The target was the transcription regulator TrmB N-terminal domain-containing protein from a Candidatus Pacearchaeota archaeon.

Target sequence: MAIKMEVVNQMEDEKVFEIVKSSGNTGRTITEIVSMSRLPRSVVRILLARLEGAEKVGFRKIGMAKIYSAEVQ

Starting nanobody, numbered sequentially along the chain: QVQLQESGGGLVQAGGSLRLSCAVSGSISRIDYMDWYRQAPGKQRELVASLTDEGYTVYADSVKGRFTITRDNAKNTVYLQMNSLKPEDTAVYYCHAEVLLAGGSGEFGEYWGQGTQVTVSS

Every structure and binding outcome described here was computed, and none came from a measurement.

Glu98Gln, in the binder's CDR3, was predicted to be detrimental to binding relative to the running best, at this point the starting nanobody. Glu98 had formed salt bridges with the target's Arg41 and Arg45, and the variant could not be placed on the target with confidence. Glutamine has nearly the shape of glutamate but no charge, so the charge was probably what counted beside these arginines.

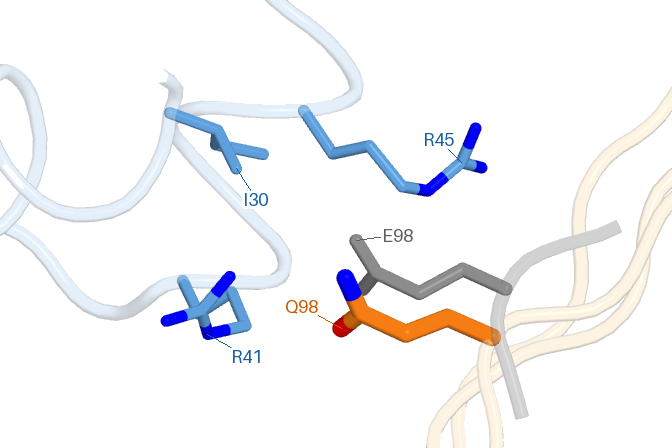
Glu98Gln near the target's Ile30, Arg41 and Arg45, with the old side chain in gray, the new one in orange and target residues in blue. In every panel, a dashed line is a polar contact in that particular model; a bond that most other predictions lack is treated as absent in the text.

Tyr111Gln, also in CDR3, impaired predicted binding. Tyr111 had only grazed Met64 in a loop of the target, yet its replacement left the binding mode uncertain. So light a contact did not account for the result.

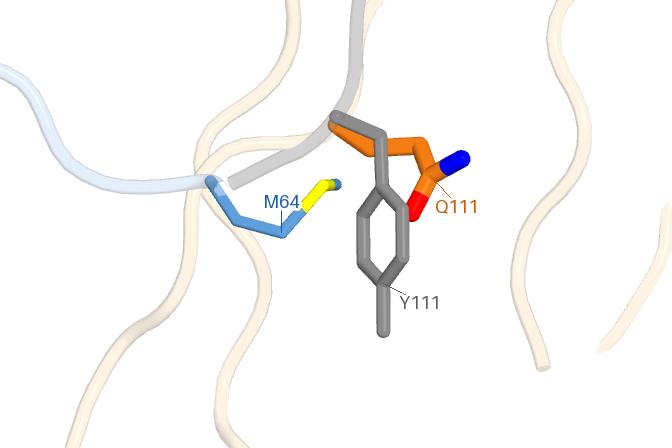
Tyr111Gln near the target's Met64.

With Val58Phe in CDR2, the binder was predicted to grip the target better. Like the valine, the phenylalanine lay against Ala49 and Arg50 on a target helix, where a broad ring could plausibly cover more of the alanine and of the arginine's aliphatic stem. Elsewhere, the binder's Asp35 gained a salt bridge to the target's Lys66, and its Glu54 a hydrogen bond to the target's Ser42. This design became the running best.

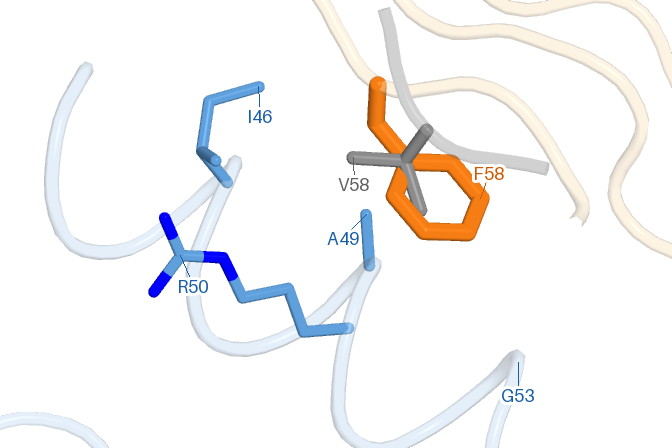
Val58Phe near the target's Ile46, Ala49, Arg50 and Gly53.

When Tyr56Arg was made in CDR2, predicted binding was far poorer. Tyr56 had rested on the target's Ser42 and Ile46, whereas the arginine variant had no dependable placement. A flexible, positively charged side chain was presumably a poor cover for an isoleucine on an already basic helix.

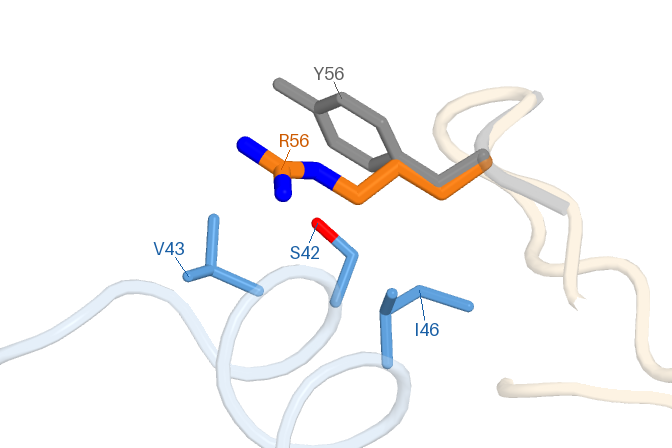
Tyr56Arg laid onto the earlier design's pose, near the target's Ser42, Val43 and Ile46.

The Asp35Trp variant, altered in CDR1, showed greatly reduced binding in the prediction. Asp35 had paired with the target's Arg45 and Lys66, linking a helix to a strand, and no convincing complex emerged with tryptophan. The substitution removed the countercharge for both residues and probably crowded the space between them.

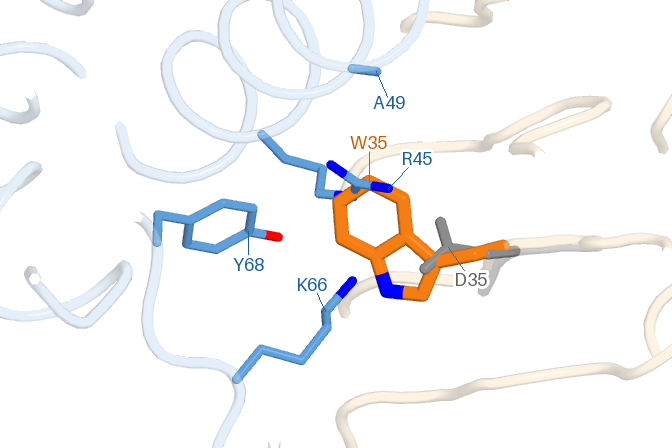
Asp35Trp laid onto the earlier design's pose, near the target's Arg45, Ala49, Lys66 and Tyr68.

Glu110Tyr, in CDR3, made the binder far inferior to the running best in modelled binding. Glu110 had touched the target's Ala65 and hydrogen-bonded to the backbone of its Lys66, but the variant's position was unresolved. A rigid ring may have fitted badly against this strand, although the loss of charge could also have contributed.

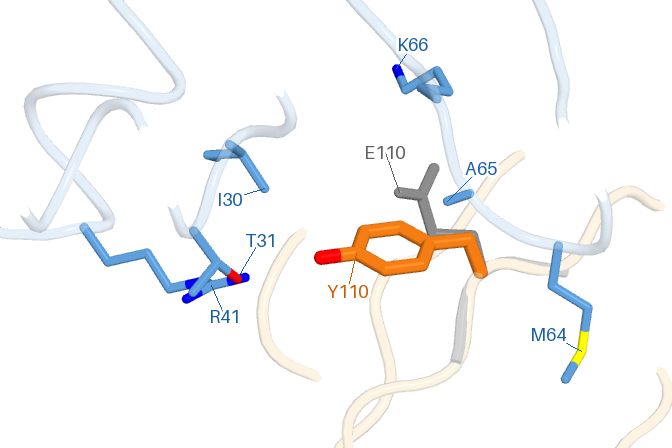
Glu110Tyr laid onto the earlier design's pose, near the target's Arg41, Met64, Ala65 and Lys66.

Gly109Ala, in the same loop, was predicted to be beneficial relative to the running best. Neither residue kept a steady contact with the target, and the only change noted was that the binder's Tyr37 stopped packing against the target's Glu52. The contacts therefore did not explain the gain. Alanine allows fewer backbone conformations than glycine and may have steadied CDR3. The substitution was carried forward alongside Phe58.

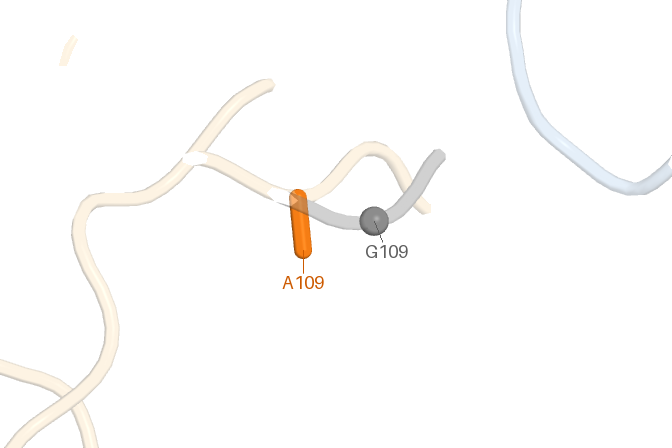
Gly109Ala, with no target residue close enough to be drawn.

Asp32Ser, in CDR1, severely impaired predicted binding. Asp32 had made a salt bridge with the target's Arg41, and the serine variant found no reliable position. Serine can form hydrogen bonds but cannot balance a charge, which again suggested that this arginine needed acidic partners.

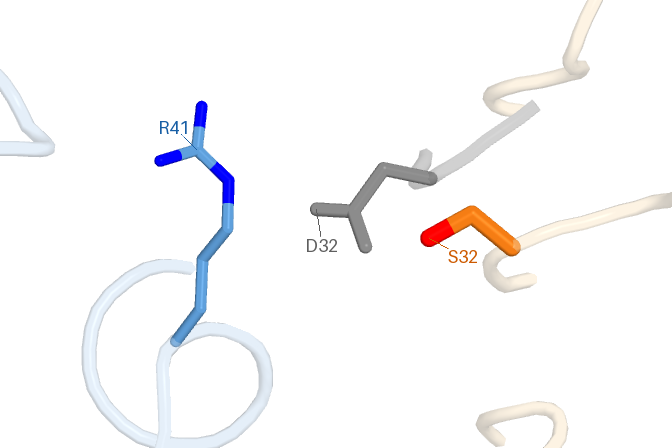
Asp32Ser near the target's Arg41.

With Tyr56Arg, now made in the design carrying Ala109, the binder was expected to grip the target far worse. The tyrosine had still been lying on the target's Ser42 and Ile46, and arginine again gave an uncertain complex. The change in CDR3 had apparently made this patch no more tolerant of a positive charge.

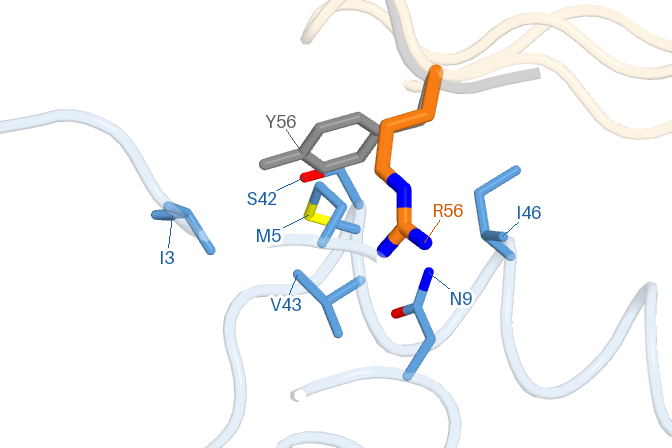
Tyr56Arg laid onto the earlier design's pose, near target residues including Met5, Ser42, Val43 and Ile46.

When Thr57Ile was made in CDR2, binding was predicted to be much poorer. Thr57 had merely brushed the target's Ile46, and the variant could not be positioned reliably. That marginal contact offered no explanation, although the threonine's hydroxyl or smaller size may have helped to shape the segment bearing the binder's Tyr56 and Phe58.

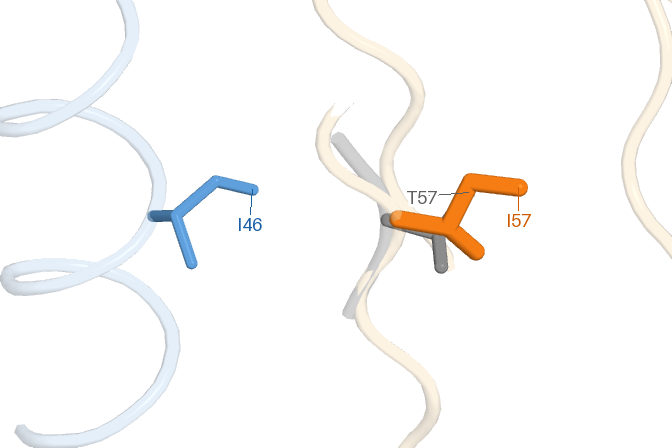
Thr57Ile laid onto the earlier design's pose, near the target's Ile46.

The Glu54Arg variant, also in CDR2, showed sharply reduced computed binding. Arginine still touched the target's Ser42 but lacked the glutamate's hydrogen bond to it, and the binder shifted. Its Thr52 now hydrogen-bonded to that serine, while its Tyr56 and Phe58 reached the target's Val43 and Ile46, respectively. However, the salt bridges from the binder's Asp32 and Asp35 to the target's Arg41 and Lys66 were lost, as was the packing of the binder's Tyr37 on the target's Phe59. Reversing a charge near a basic helix seemed to cost more than the new contacts returned.

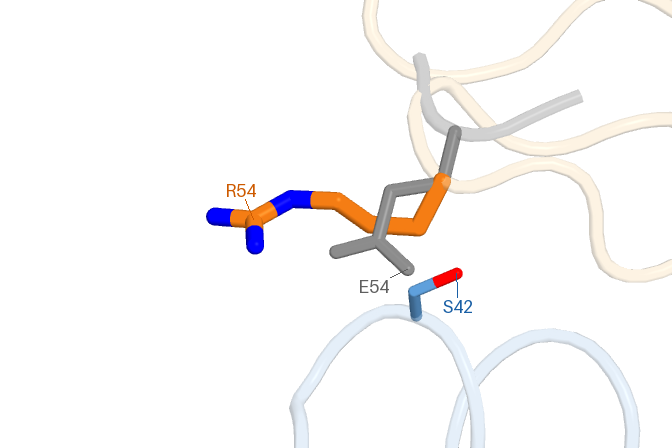
Glu54Arg near the target's Ser42.

Asp35Trp, repeated with Ala109 present, left the binder far inferior to the running best in predicted binding. Once more the aspartate's salt bridges to the target's Arg45 and Lys66 gave way to an ill-defined complex. A bulky, neutral ring appeared unsuited to this site in either background.

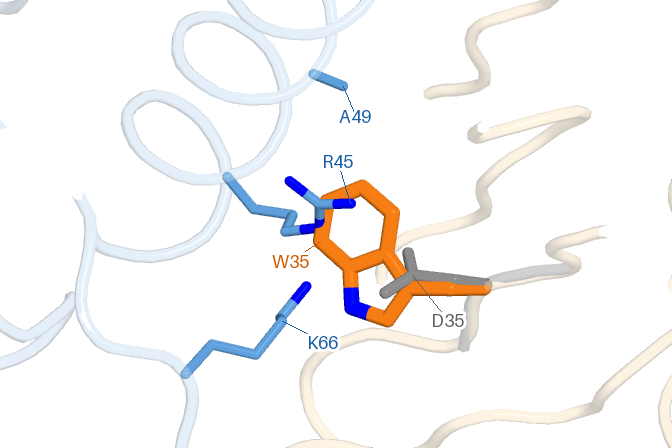
Asp35Trp laid onto the earlier design's pose, near the target's Arg45, Ala49 and Lys66.

Phe108Val, in CDR3, was likely detrimental to binding relative to the running best. Phe108 had lain against the target's Arg41, an arrangement that can favor an aromatic ring beside a positive charge. In a shifted pose, valine instead touched the target's Lys66 and made a backbone-to-backbone hydrogen bond with its Met64. The rest of the interface gained and lost the same contacts as with Glu54Arg, including the salt bridges from the binder's Asp32 and Asp35. The ring may thus have helped to hold the binder in register.

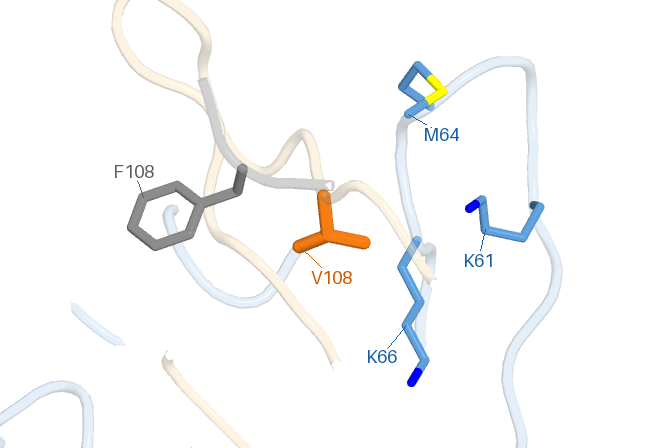
Phe108Val, with the old binder laid onto the new pose, near the target's Lys61, Met64 and Lys66.

Phe108Ile greatly impaired modelled binding. Isoleucine also left the target's Arg41, settling against its Lys61 and Lys66 with a backbone hydrogen bond to Met64. As the pose shifted, the binder's Tyr56 and Phe58 again reached the target's Val43 and Ile46, and its Glu98 gained a salt bridge to the target's Arg45. The binder's Asp35 and Tyr37, however, lost their polar links to the target's Lys66, and Tyr37 came away from the target's Phe59. Hydrophobicity alone seemed insufficient at position 108, though the contacts did not clearly show why isoleucine fared worse than valine.

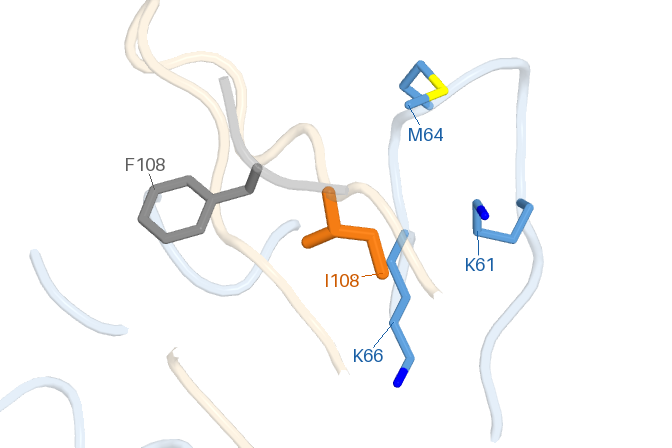
Phe108Ile, with the old binder laid onto the new pose, near the target's Lys61, Met64 and Lys66.

With Glu98Asp in CDR3, the binder was predicted to grip the target far better. Aspartate kept the salt bridge to the target's Arg41 with a side chain shorter by a methylene group. Nearby, the binder's Asp32 and Tyr33 gained packing on the target's Arg41 and Ile30, respectively. The binder's Glu110 exchanged its hydrogen bond to the backbone of the target's Lys66 for a backbone-to-backbone bond with Met64, while the binder's Trp112 lost its own bond to that methionine's backbone. Keeping the charge, as glutamine had not, while shortening its reach may have let the loops sit more snugly. This design became the running best.

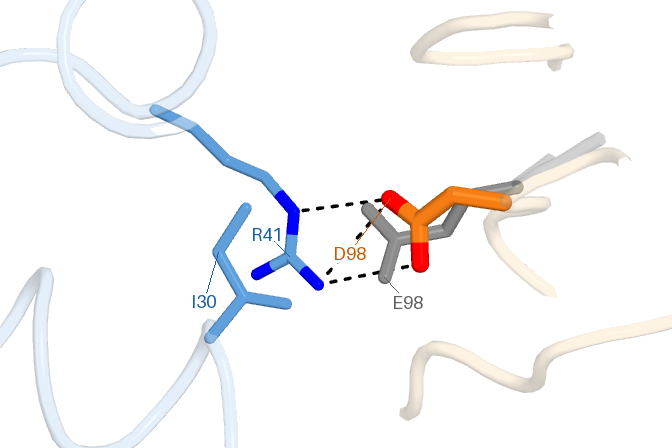
Glu98Asp near the target's Ile30 and Arg41.

When Thr57Ile was made in the design carrying Asp98, predicted binding was far poorer. As before, the threonine had only skimmed the target's Ile46, and the variant's placement was doubtful. The repeated result pointed to a role within the binder that the interface contacts did not reveal.

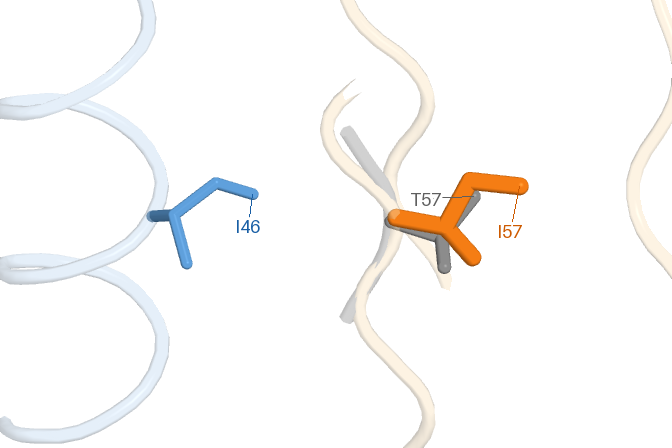
Thr57Ile laid onto the earlier design's pose, near the target's Ile46.

The Tyr56Ile variant showed reduced binding in the model. Isoleucine kept the tyrosine's contact with the target's Ile46 but no longer reached its Ser42. Across the interface, the binder's Glu110 and Tyr111 came away from the target's Met64, and Glu110 returned to hydrogen-bonding with the backbone of the target's Lys66. Together with the arginine variants, this suggested that a nonpolar side chain could preserve part of the fit, but that the broad ring covered the helix better.

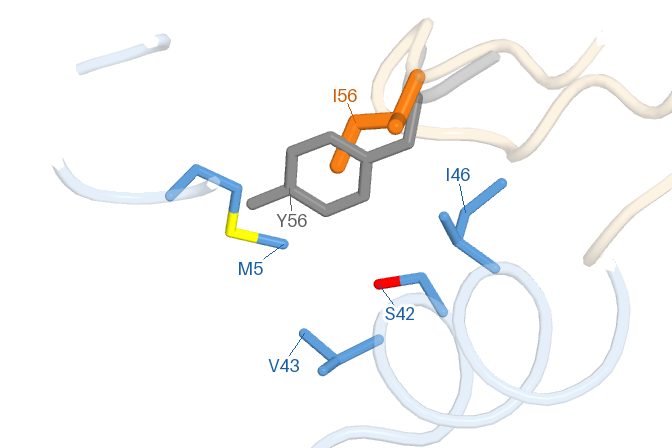
Tyr56Ile near the target's Met5, Ser42, Val43 and Ile46.

In terms of predicted binding, Asp35Glu put the binder on par with the running best. Glutamate retained the salt bridges to the target's Arg45 and Lys66, although the binder's Leu47 lost its packing on the target's Glu52, and its Ser50 and Glu54 lost hydrogen bonds to the target's Arg45 and Ser42, respectively. The site apparently accepted either acid, where it had not accepted tryptophan. With no gain, Asp35 was retained.

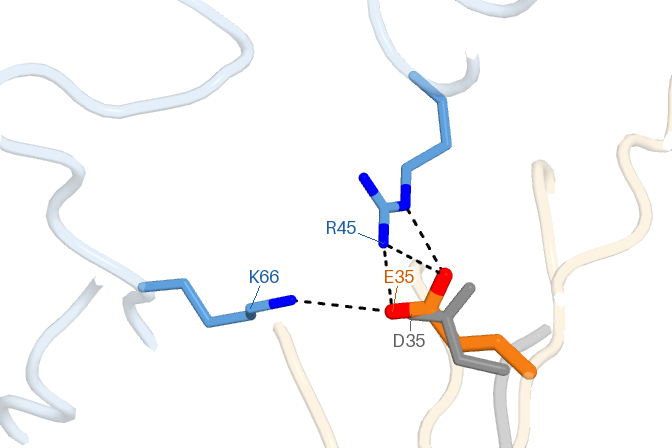
Asp35Glu near the target's Arg45 and Lys66.

The best design overall carried Val58Phe, Gly109Ala and Glu98Asp. It had a confidently modelled interface and was predicted to bind far better than the starting nanobody.

Final sequence: QVQLQESGGGLVQAGGSLRLSCAVSGSISRIDYMDWYRQAPGKQRELVASLTDEGYTFYADSVKGRFTITRDNAKNTVYLQMNSLKPEDTAVYYCHADVLLAGGSGEFAEYWGQGTQVTVSS

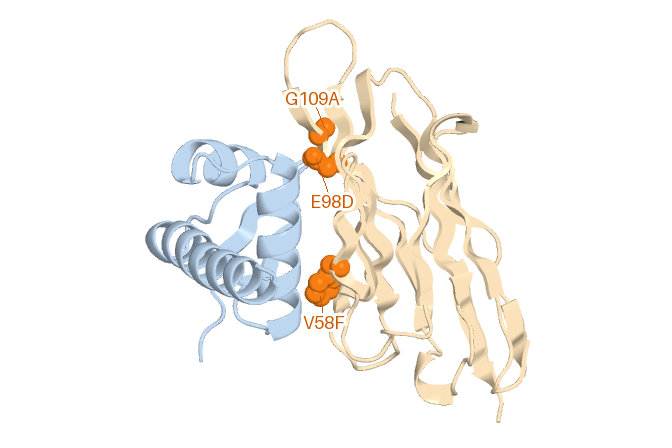
The whole final complex, with the target in pale blue, the binder in pale orange and the side chains that differ from the start as orange spheres.

Above all, the predictions favored acidic side chains facing the target's Arg41, Arg45 and Lys66: aspartate at binder position 32, either acid at 35, and aspartate in preference to glutamate at 98. They also favored aromatic rings, with the binder's Tyr56 over the target's Ser42 and Ile46, its Phe58 over Ala49 and Arg50, and its Phe108 against Arg41. The binder's Glu54 was preferred beside the target's Ser42, and its Glu110 and Tyr111 beside the target's Met64. Framework residues Tyr37, Arg45, Leu47 and Trp112 of the binder covered the surface around the target's Glu52 and Phe59, but were never varied.

On the predictions, the changes to avoid were neutralizing the acids, placing arginine at binder position 54 or 56, putting bulky rings at 35 or 110, and trading the rings at 56 or 108 for branched aliphatic side chains. Threonine was favored over isoleucine at 57, and alanine over glycine at 109, even though these positions made little or no contact with the target.